# Side chains at the interface between a minibinder and a bacterial isomerase

The target was a bacterial peptidyl-prolyl cis-trans isomerase: MVTIQSENSYVILKYTARLENGEIVKGDPAEALAHMEFVTGYNQVIPGLERRVIGLSQGDEVEITVGPDEGFGQYDPSLIQEKTFAEFPQGKNLEEGRWVRAINPQHLVTFGYLVLEKKPDRIVLDYNHPLAGKALIYQVKVEKVREANREELEILRPCEFGENGSPPTE

The starting design was a 67-residue minibinder: MKRKLLHLKPVPSVVKALVRYLEKLAKKGKLRPFYEENGIIVEVYSDEVAEELDRRFGDALYEELKQ

The predicted pose of the binder on its target:
Amino acid sequence: MVTIQSENSYVILKYTARLENGEIVKGDPAEALAHMEFVTGYNQVIPGLERRVIGLSQGDEVEITVGPDEGFGQYDPSLIQEKTFAEFPQGKNLEEGRWVRAINPQHLVTFGYLVLEKKPDRIVLDYNHPLAGKALIYQVKVEKVREANREELEILRPCEFGENGSPPTE
Amino acid sequence: MKRKLLHLKPVPSVVKALVRYLEKLAKKGKLRPFYEENGIIVEVYSDEVAEELDRRFGDALYEELKQ
């Protein structure tokens, strides 16, 4: 029987992740469960989840709750901004309670914010991650566990020696 | 050729592992990363690579949880 070790285990999990209020954030079972594929010990997944699957074997099922400190961080009130409609005319067209994605045309970078409130002359925007301050509840099934092979470890390890003449990564 | 742009915002504990993974895939010609102050933009050249990143790191990425 192979169990998930703290390092060098190749793991495939199937899961649903939801908020405490029941809202599914990933892996809706009515459509398709999500997959998580990683090697333990290389910080590929959030620590609160990785730590709690150590010792499990193929076919095991577990419910894991991950609080904000081990997940997406605490909510930060300083990321709330107010903008007048004079400063931000596009805000007149935004809907309260909606998450909005913004793209920086020069860099093709997307930004996200929540429209917290529209006032007569301004809008209140929340630049926190949607999961900040929230606990996540994972329903997990261990689909596969085995020892990681050399190729899998090579792509994850720092390049100290394995690439001819390559300098250390900064 | 099918090109996609992904905006990755990894949780802090995963950043180092993600960057190493991206650099190695870039050496193989499978993607091209651009490191920005507010995240990582990745030009991927196949759906298979995008799916690989989602399986390997998707749970630790802010943007990919809200589809």

The site included the target's His35–Glu37 strand, Asn43–Pro47 segment, Val109–Thr110 strand and Glu154–Pro158 stretch. All structures and binding effects were computed, not measured, and could be mistaken.

Each variant was built on and compared with the reference, the best design so far. Its swaps, all in the binder, were discarded unless it became the new reference.

## The central loop and flanking helices

Together, p.Gly58Pro and p.Leu65Tyr left a much stronger predicted binder, which became the reference. Gly58 had grazed target Lys26, whereas Pro58 rested against target Met36 and Val45. Binder Asp59 gained target Ile46 and Phe72, while the previously unengaged position 65 only brushed target Arg101. Proline may have stiffened the loop in a useful shape, although neither swap was tested alone.

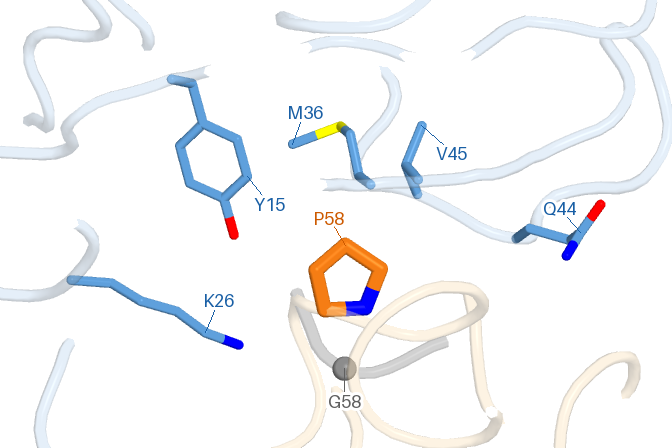
The p.Gly58Pro swap near target Met36 and Val45, with the old side chain gray, the new one orange and target residues blue. Here and below, any dashes link polar atoms that lie close in one sampled model; some don't hold up in repeat predictions, and the text doesn't count them.

The effect of p.Lys24Pro with p.Asp54Tyr was a sharp fall in predicted affinity. Lys24 had hydrogen-bonded to the backbone of target Glu154 and Arg157; proline could not, and tends to distort helices. Tyr54 also forfeited aspartate's salt bridge to target Lys26.

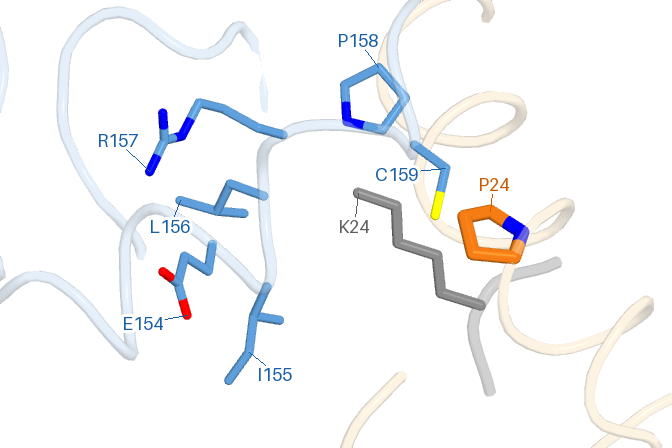
The p.Lys24Pro swap beside target Glu154 to Cys159.

The binder with p.Leu25Tyr and p.Glu63Gln was predicted to underperform the reference. Leu25 had skimmed target Ile155 and Glu63 had lain against target Trp99, but neither replacement found a lasting partner.

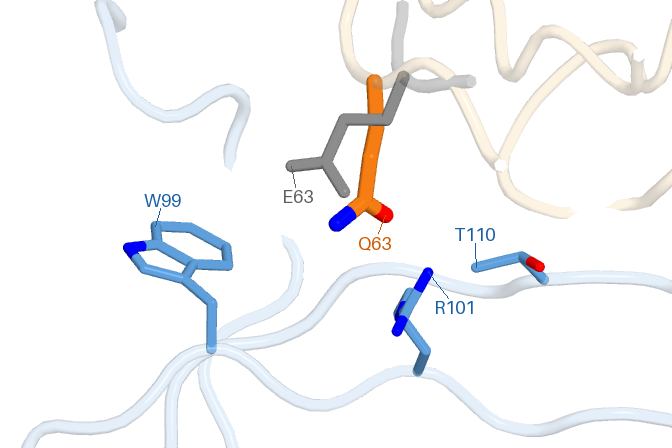
The p.Glu63Gln swap near target Trp99 and Arg101.

For p.Arg3Ser, p.Glu36Lys, p.Arg55Glu and p.Tyr65Trp, the computed verdict was roughly neutral. Glu55 replaced a salt bridge to target Glu37 with like-charge proximity, but kept the backbone hydrogen bond. Trp65 settled among target Val25, Phe72, Leu131 and Leu136, perhaps compensating. Positions 3 and 36 contributed little contact either way.

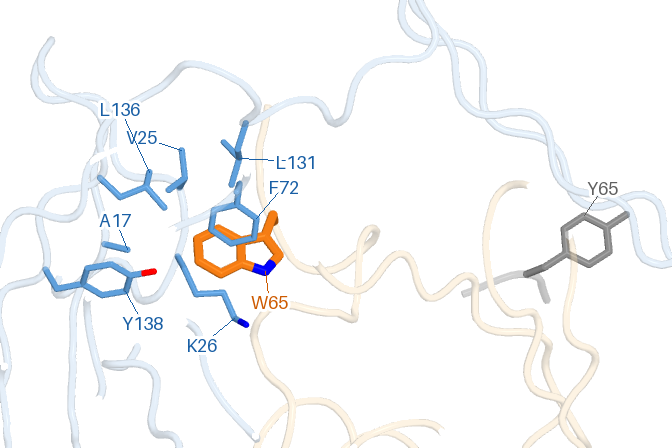
The p.Tyr65Trp swap near target Phe72, Leu131 and Leu136, with the old binder laid onto the new pose.

Combining p.Val11Glu, p.Glu36Ile, p.Pro58Glu and p.Asp59Leu left a far weaker predicted binder that could not be reliably placed. Charges replaced Val11 and Pro58, which had met nonpolar target residues Phe72, Met36 and Val45. Leucine's side chain also could not reproduce a hydrogen bond like Asp59's to the backbone of target Ile46.

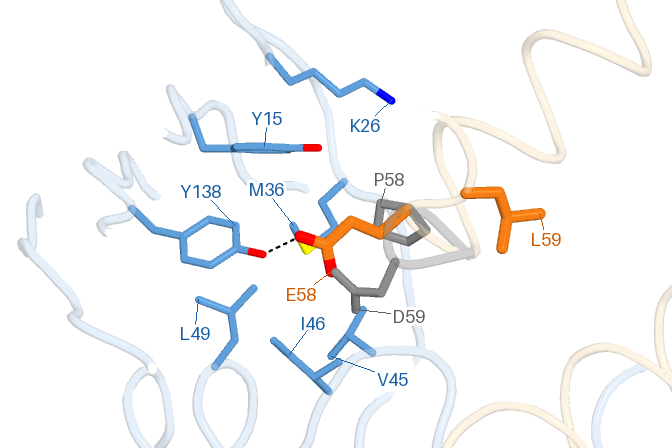
The p.Pro58Glu and p.Asp59Leu swaps near target Met36, Val45 and Ile46.

The set p.His7Asn, p.Asn38Tyr, p.Arg55Asn and p.Phe57Thr greatly lowered predicted affinity and left the binding orientation uncertain. His7 and Asn38 had contacted target Phe111, Arg55 target Glu37, and Phe57 target Gln44, so blame could not be assigned.

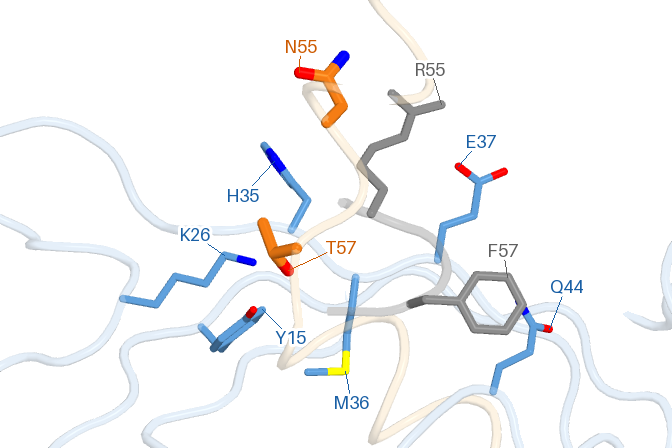
The p.Arg55Asn and p.Phe57Thr swaps near target Glu37 and Gln44, with the variant laid onto the earlier pose.

The binder with p.Lys9Met, p.Pro58Gly, p.Asp59Gly and p.Leu61Phe fell far below the reference in predicted binding, and its pose moved. The glycines gave up close packing around target Met36, Val45 and Ile46, and probably loosened the loop. Met9 lost lysine's hydrogen bond to target Tyr127.

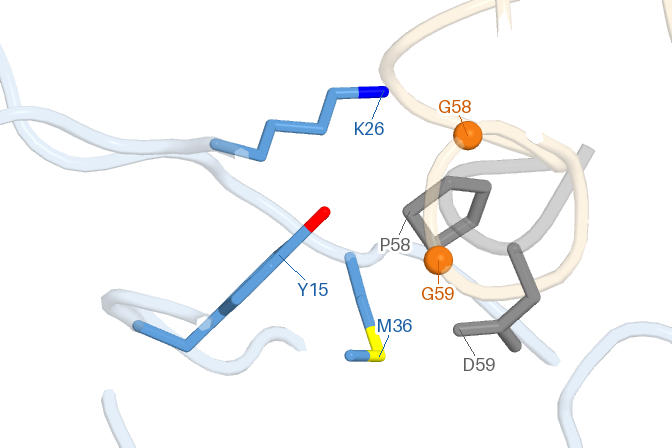
The p.Pro58Gly and p.Asp59Gly swaps near target Tyr15, Lys26 and Met36, with the old binder laid onto the new pose.

## The first strand and surrounding contacts

For p.Leu5Tyr, p.His7Leu, p.Ser13Asn and p.Lys66Phe, the computed verdict was a gain, and this variant became the reference. His7 had met only target Phe111; Leu7 also covered Val109 and Thr110. Tyr5 newly reached target Leu108, Asn13 sat more firmly against target Pro47, and position 66 remained unengaged. Fuller coverage of the largely nonpolar target strand plausibly helped.

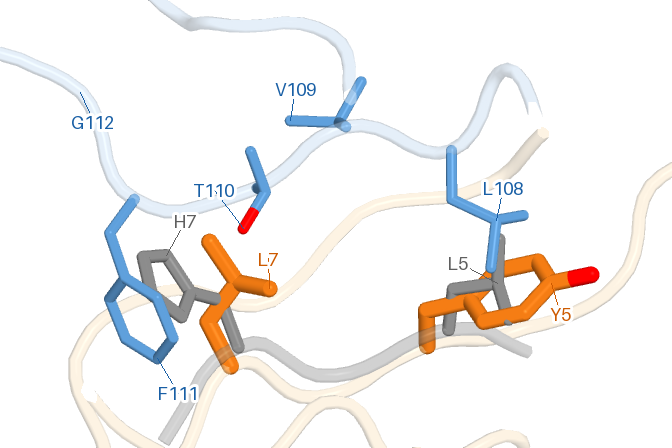
The p.His7Leu and p.Leu5Tyr swaps along target Leu108 to Gly112.

Introducing p.Leu7Tyr, p.Leu8Met, p.Val14His and p.Lys24Leu left a much weaker predicted binder. Leu24 still touched target Ile155 but lacked lysine's hydrogen bonds to the target backbone, and Tyr7 lost target Thr110. His14 added a bond to target Val45, apparently insufficient compensation.

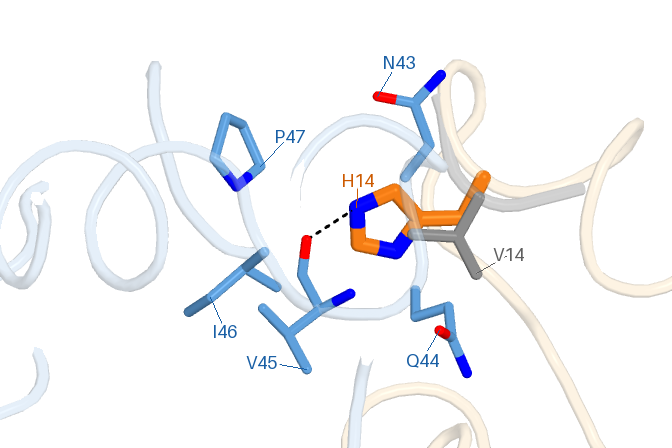
The p.Val14His swap beside target Asn43 to Pro47.

The pair p.Glu36Asp and p.Asn38Ala lowered predicted affinity. In this reference, Glu36 hydrogen-bonded to target Asn104 and Thr110. Aspartate kept the charge but reached neither, probably being too short, although Ala38 sat closer to target Phe111.

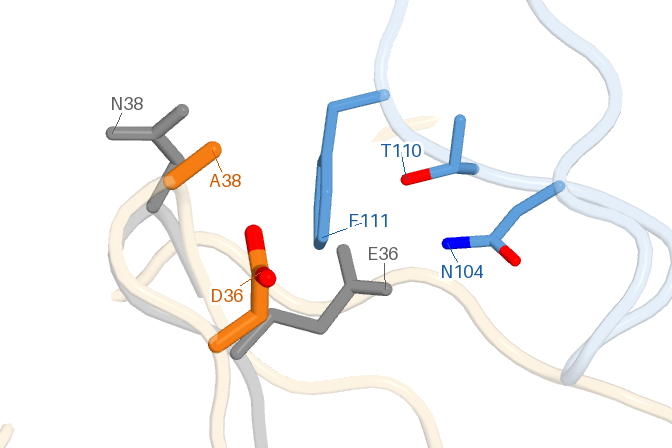
The p.Glu36Asp and p.Asn38Ala swaps near target Asn104, Thr110 and Phe111.

The binder with p.Leu7Gly, p.Leu8Tyr, p.Lys9Asn and p.Asp59Tyr was predicted to trail the reference badly, with no dependable pose. Glycine removed a side chain that had covered target Val109 to Phe111. Bulky tyrosine may also have fitted poorly where Asp59 had hydrogen-bonded to target Ile46 and Tyr138.

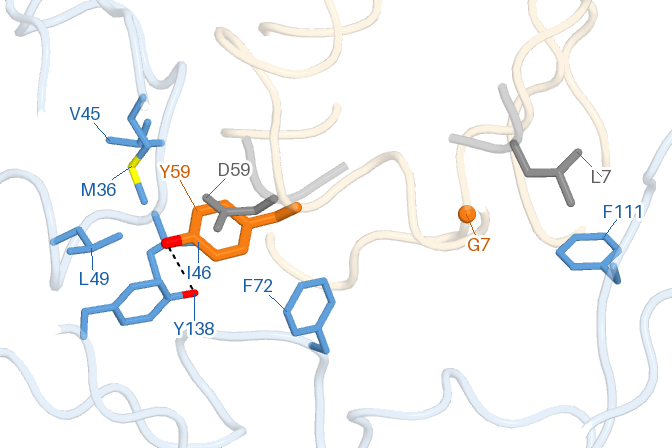
The p.Asp59Tyr and p.Leu7Gly swaps near target Ile46, Tyr138 and Phe111.

For p.Leu7Val, p.Val14Arg, p.Glu36Arg and p.Phe57Leu, the computed verdict was a large loss, without a trustworthy complex. Long, charged arginine may have crowded the place Val14 had filled against target Gln44 and Val45. The other swaps altered residues that had met target Phe111, Asn104 and Gln44.

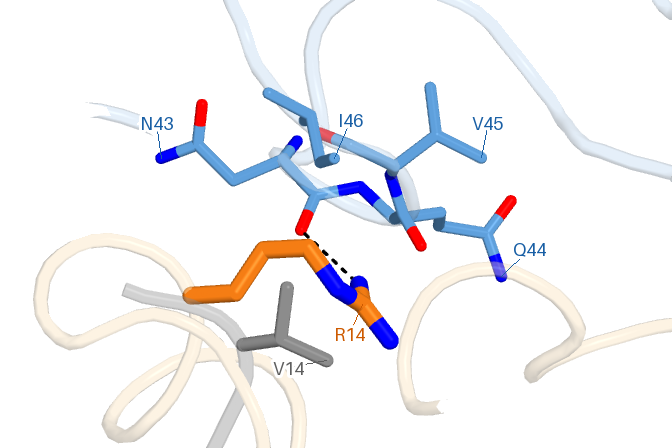
The p.Val14Arg swap beside target Asn43 to Ile46.

## Polar contacts around the site

Together, p.Leu8Phe, p.Asn13Ser, p.Asp54Glu and p.Asp59Glu left a far weaker predicted binder. Glu59 preserved the hydrogen bonds to target Ile46 and Tyr138, and positions 8 and 13 kept their contacts. However, Glu54 lost the salt bridge to target Lys26, and binder Pro58 lost target Val45. Side-chain length thus appeared to matter even with charge conserved.

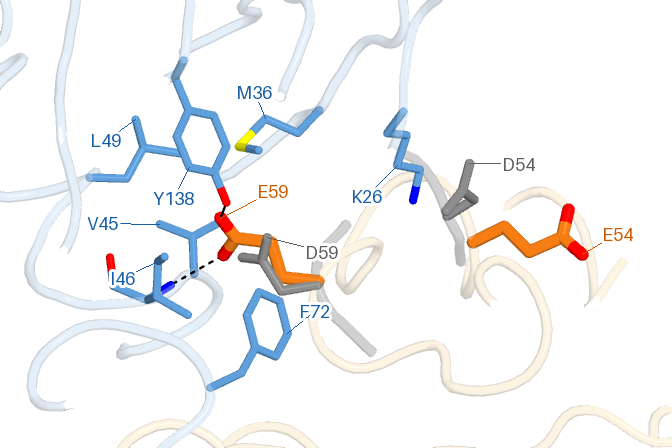
The p.Asp59Glu and p.Asp54Glu swaps near target Lys26, Ile46 and Tyr138.

The set p.Phe34Arg, p.Arg55Val, p.Tyr62Phe and p.Glu63Asp kept predicted affinity about unchanged. Val55 lost the salt bridge to target Glu37 but retained the backbone bond, again suggesting that arginine was dispensable here. Arg34 added a bond to target Val109, Phe62 stayed against target Phe111 and Pro130, and Asp63 still paired with target Arg101.

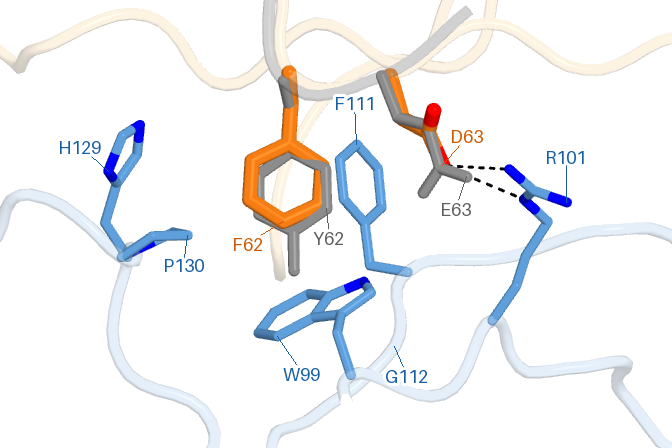
The p.Tyr62Phe and p.Glu63Asp swaps near target Arg101, Phe111 and Pro130.

The binder with p.Arg20Trp and p.Gln67Val was predicted to underperform the reference. Both replacements preserved packing, but Trp20 lost the hydrogen bond to the backbone of target Leu156, and Val67 lost those to target His107 and Val109. Packing alone apparently did not suffice.

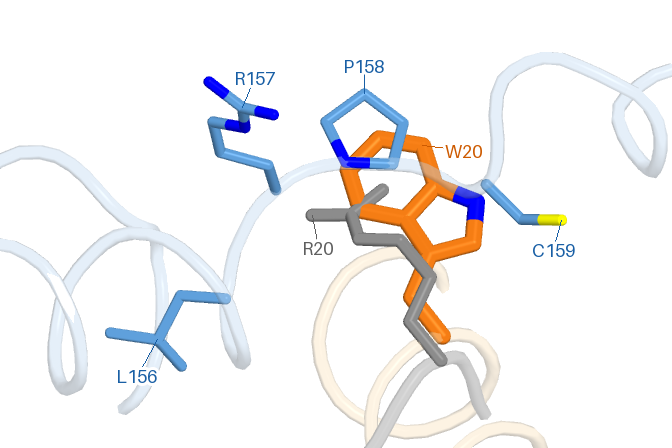
The p.Arg20Trp swap beside target Leu156 to Cys159.

For p.Arg20Trp, p.Lys24Val, p.Phe34Tyr and p.Gln67Trp, the computed verdict was a loss. This time Trp20 bonded to target Glu154 and Ile155 and spread toward Pro168. Yet positions 24 and 67 surrendered their hydrogen bonds and Tyr34 left target Leu108, which seemingly outweighed the added contact.

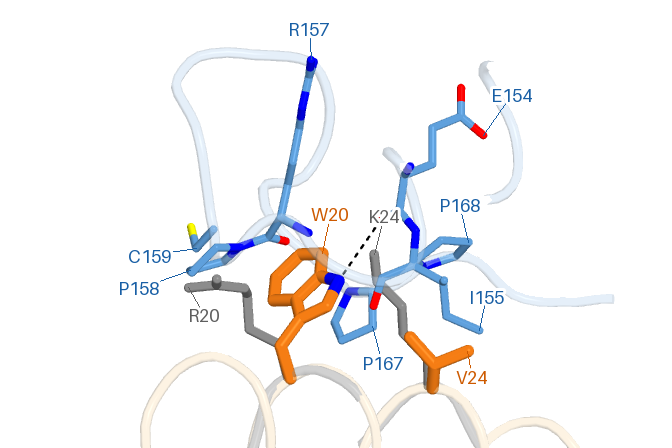
The p.Arg20Trp and p.Lys24Val swaps near target Ile155, Pro158 and Pro167.

## The first strand and its loop

The pair p.Lys9Glu and p.Glu64Gln left a much weaker predicted binder in a displaced pose. Lys9 had lain against target Phe111 and His129, whereas Glu9 kept only His129. Glu64 had merely grazed target Arg101, making the charge reversal at position 9 the likelier, though unproven, cause.

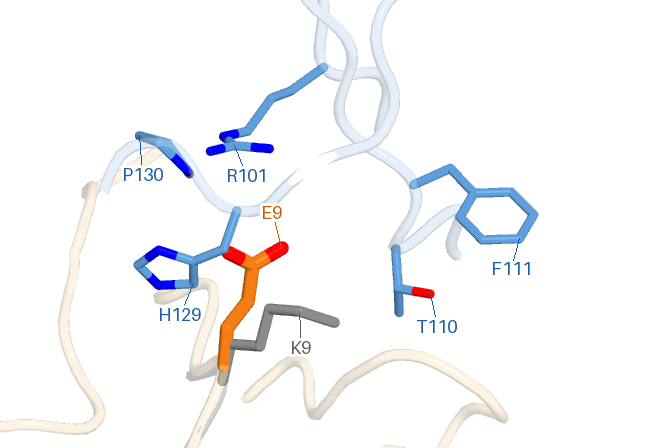
The p.Lys9Glu swap near target Phe111, His129 and Pro130.

The set p.Leu7Phe, p.Lys9Leu, p.Arg56Lys and p.Tyr65Glu lowered predicted affinity and moved the binder. Phe7 lost target Val109 and Phe111, Leu9 lost target Phe111, and Glu65 lost target Val109. Lys56 touched target Glu37 without arginine's salt bridge. Uncovering the nonpolar strand probably contributed.

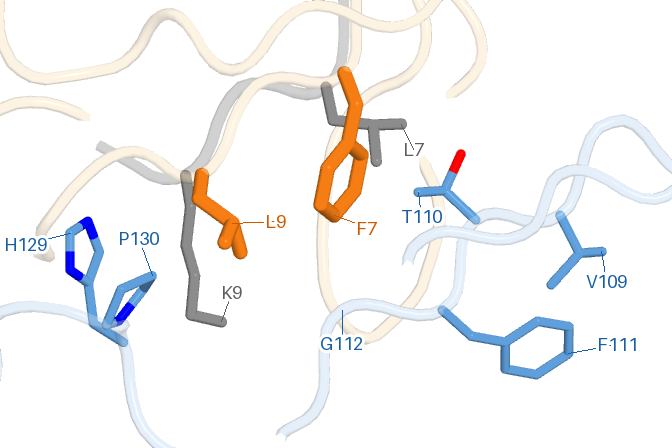
The p.Leu7Phe and p.Lys9Leu swaps near target Val109, Phe111 and His129.

The binder with p.Leu7Glu, p.Leu8Pro, p.Asn13Gln and p.Arg20Gly was predicted to fall far short of the reference and had no reliable placement. Glutamate put charge where leucine had covered target Val109 and Phe111, proline probably disturbed the binder's strand, and glycine removed the side chain that had reached target Leu156 to Pro158.

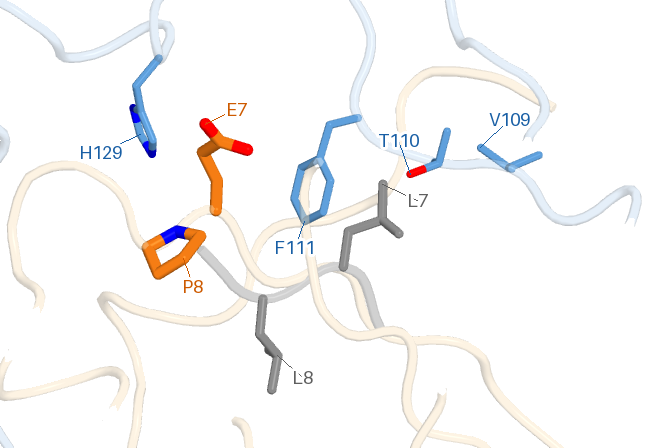
The p.Leu7Glu and p.Leu8Pro swaps near target Val109 to Phe111, with the variant laid onto the earlier pose.

## What the target asked of a binder

The best design carried p.Leu5Tyr, p.His7Leu, p.Ser13Asn, p.Gly58Pro, p.Leu65Tyr and p.Lys66Phe, and had a confidently modelled interface and far stronger predicted binding than the start: MKRKYLLLKPVPNVVKALVRYLEKLAKKGKLRPFYEENGIIVEVYSDEVAEELDRRFPDALYEEYFQ

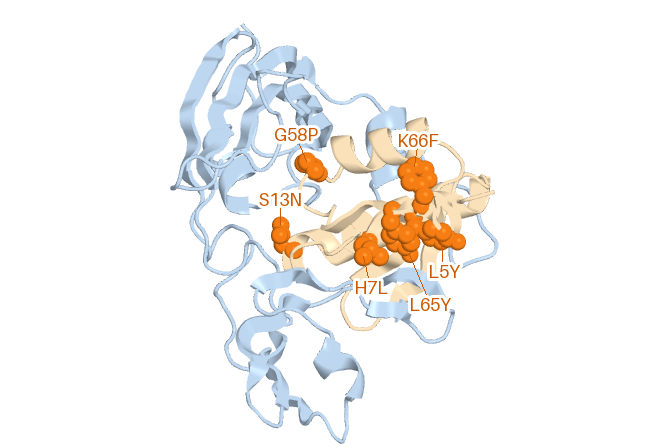
The final complex, with the target pale blue, the binder pale orange and side chains differing from the start as orange spheres.

Because swaps came in groups, individual preferences remained inferences. The predictions favored binder Pro58 and Asp59 against target Met36, Val45, Ile46 and Tyr138, with compact, nonpolar Val11 and Val14 nearby. Along target Leu108 to Phe111, they favored binder Tyr5, mid-sized hydrophobic Leu7 and long-chained Lys9.

They also favored polar side chains of suitable reach: binder Arg20, Lys24 and Gln67 donating hydrogen bonds to the target backbone, Asp54 pairing with target Lys26, and, in the final setting, Glu36 reaching target Asn104 and Thr110. Binder positions 55, 62 and 63 accepted some substitutions. The predictions disfavored glycines in the central loop, charge on nonpolar patches, and trading those hydrogen bonds for bulk.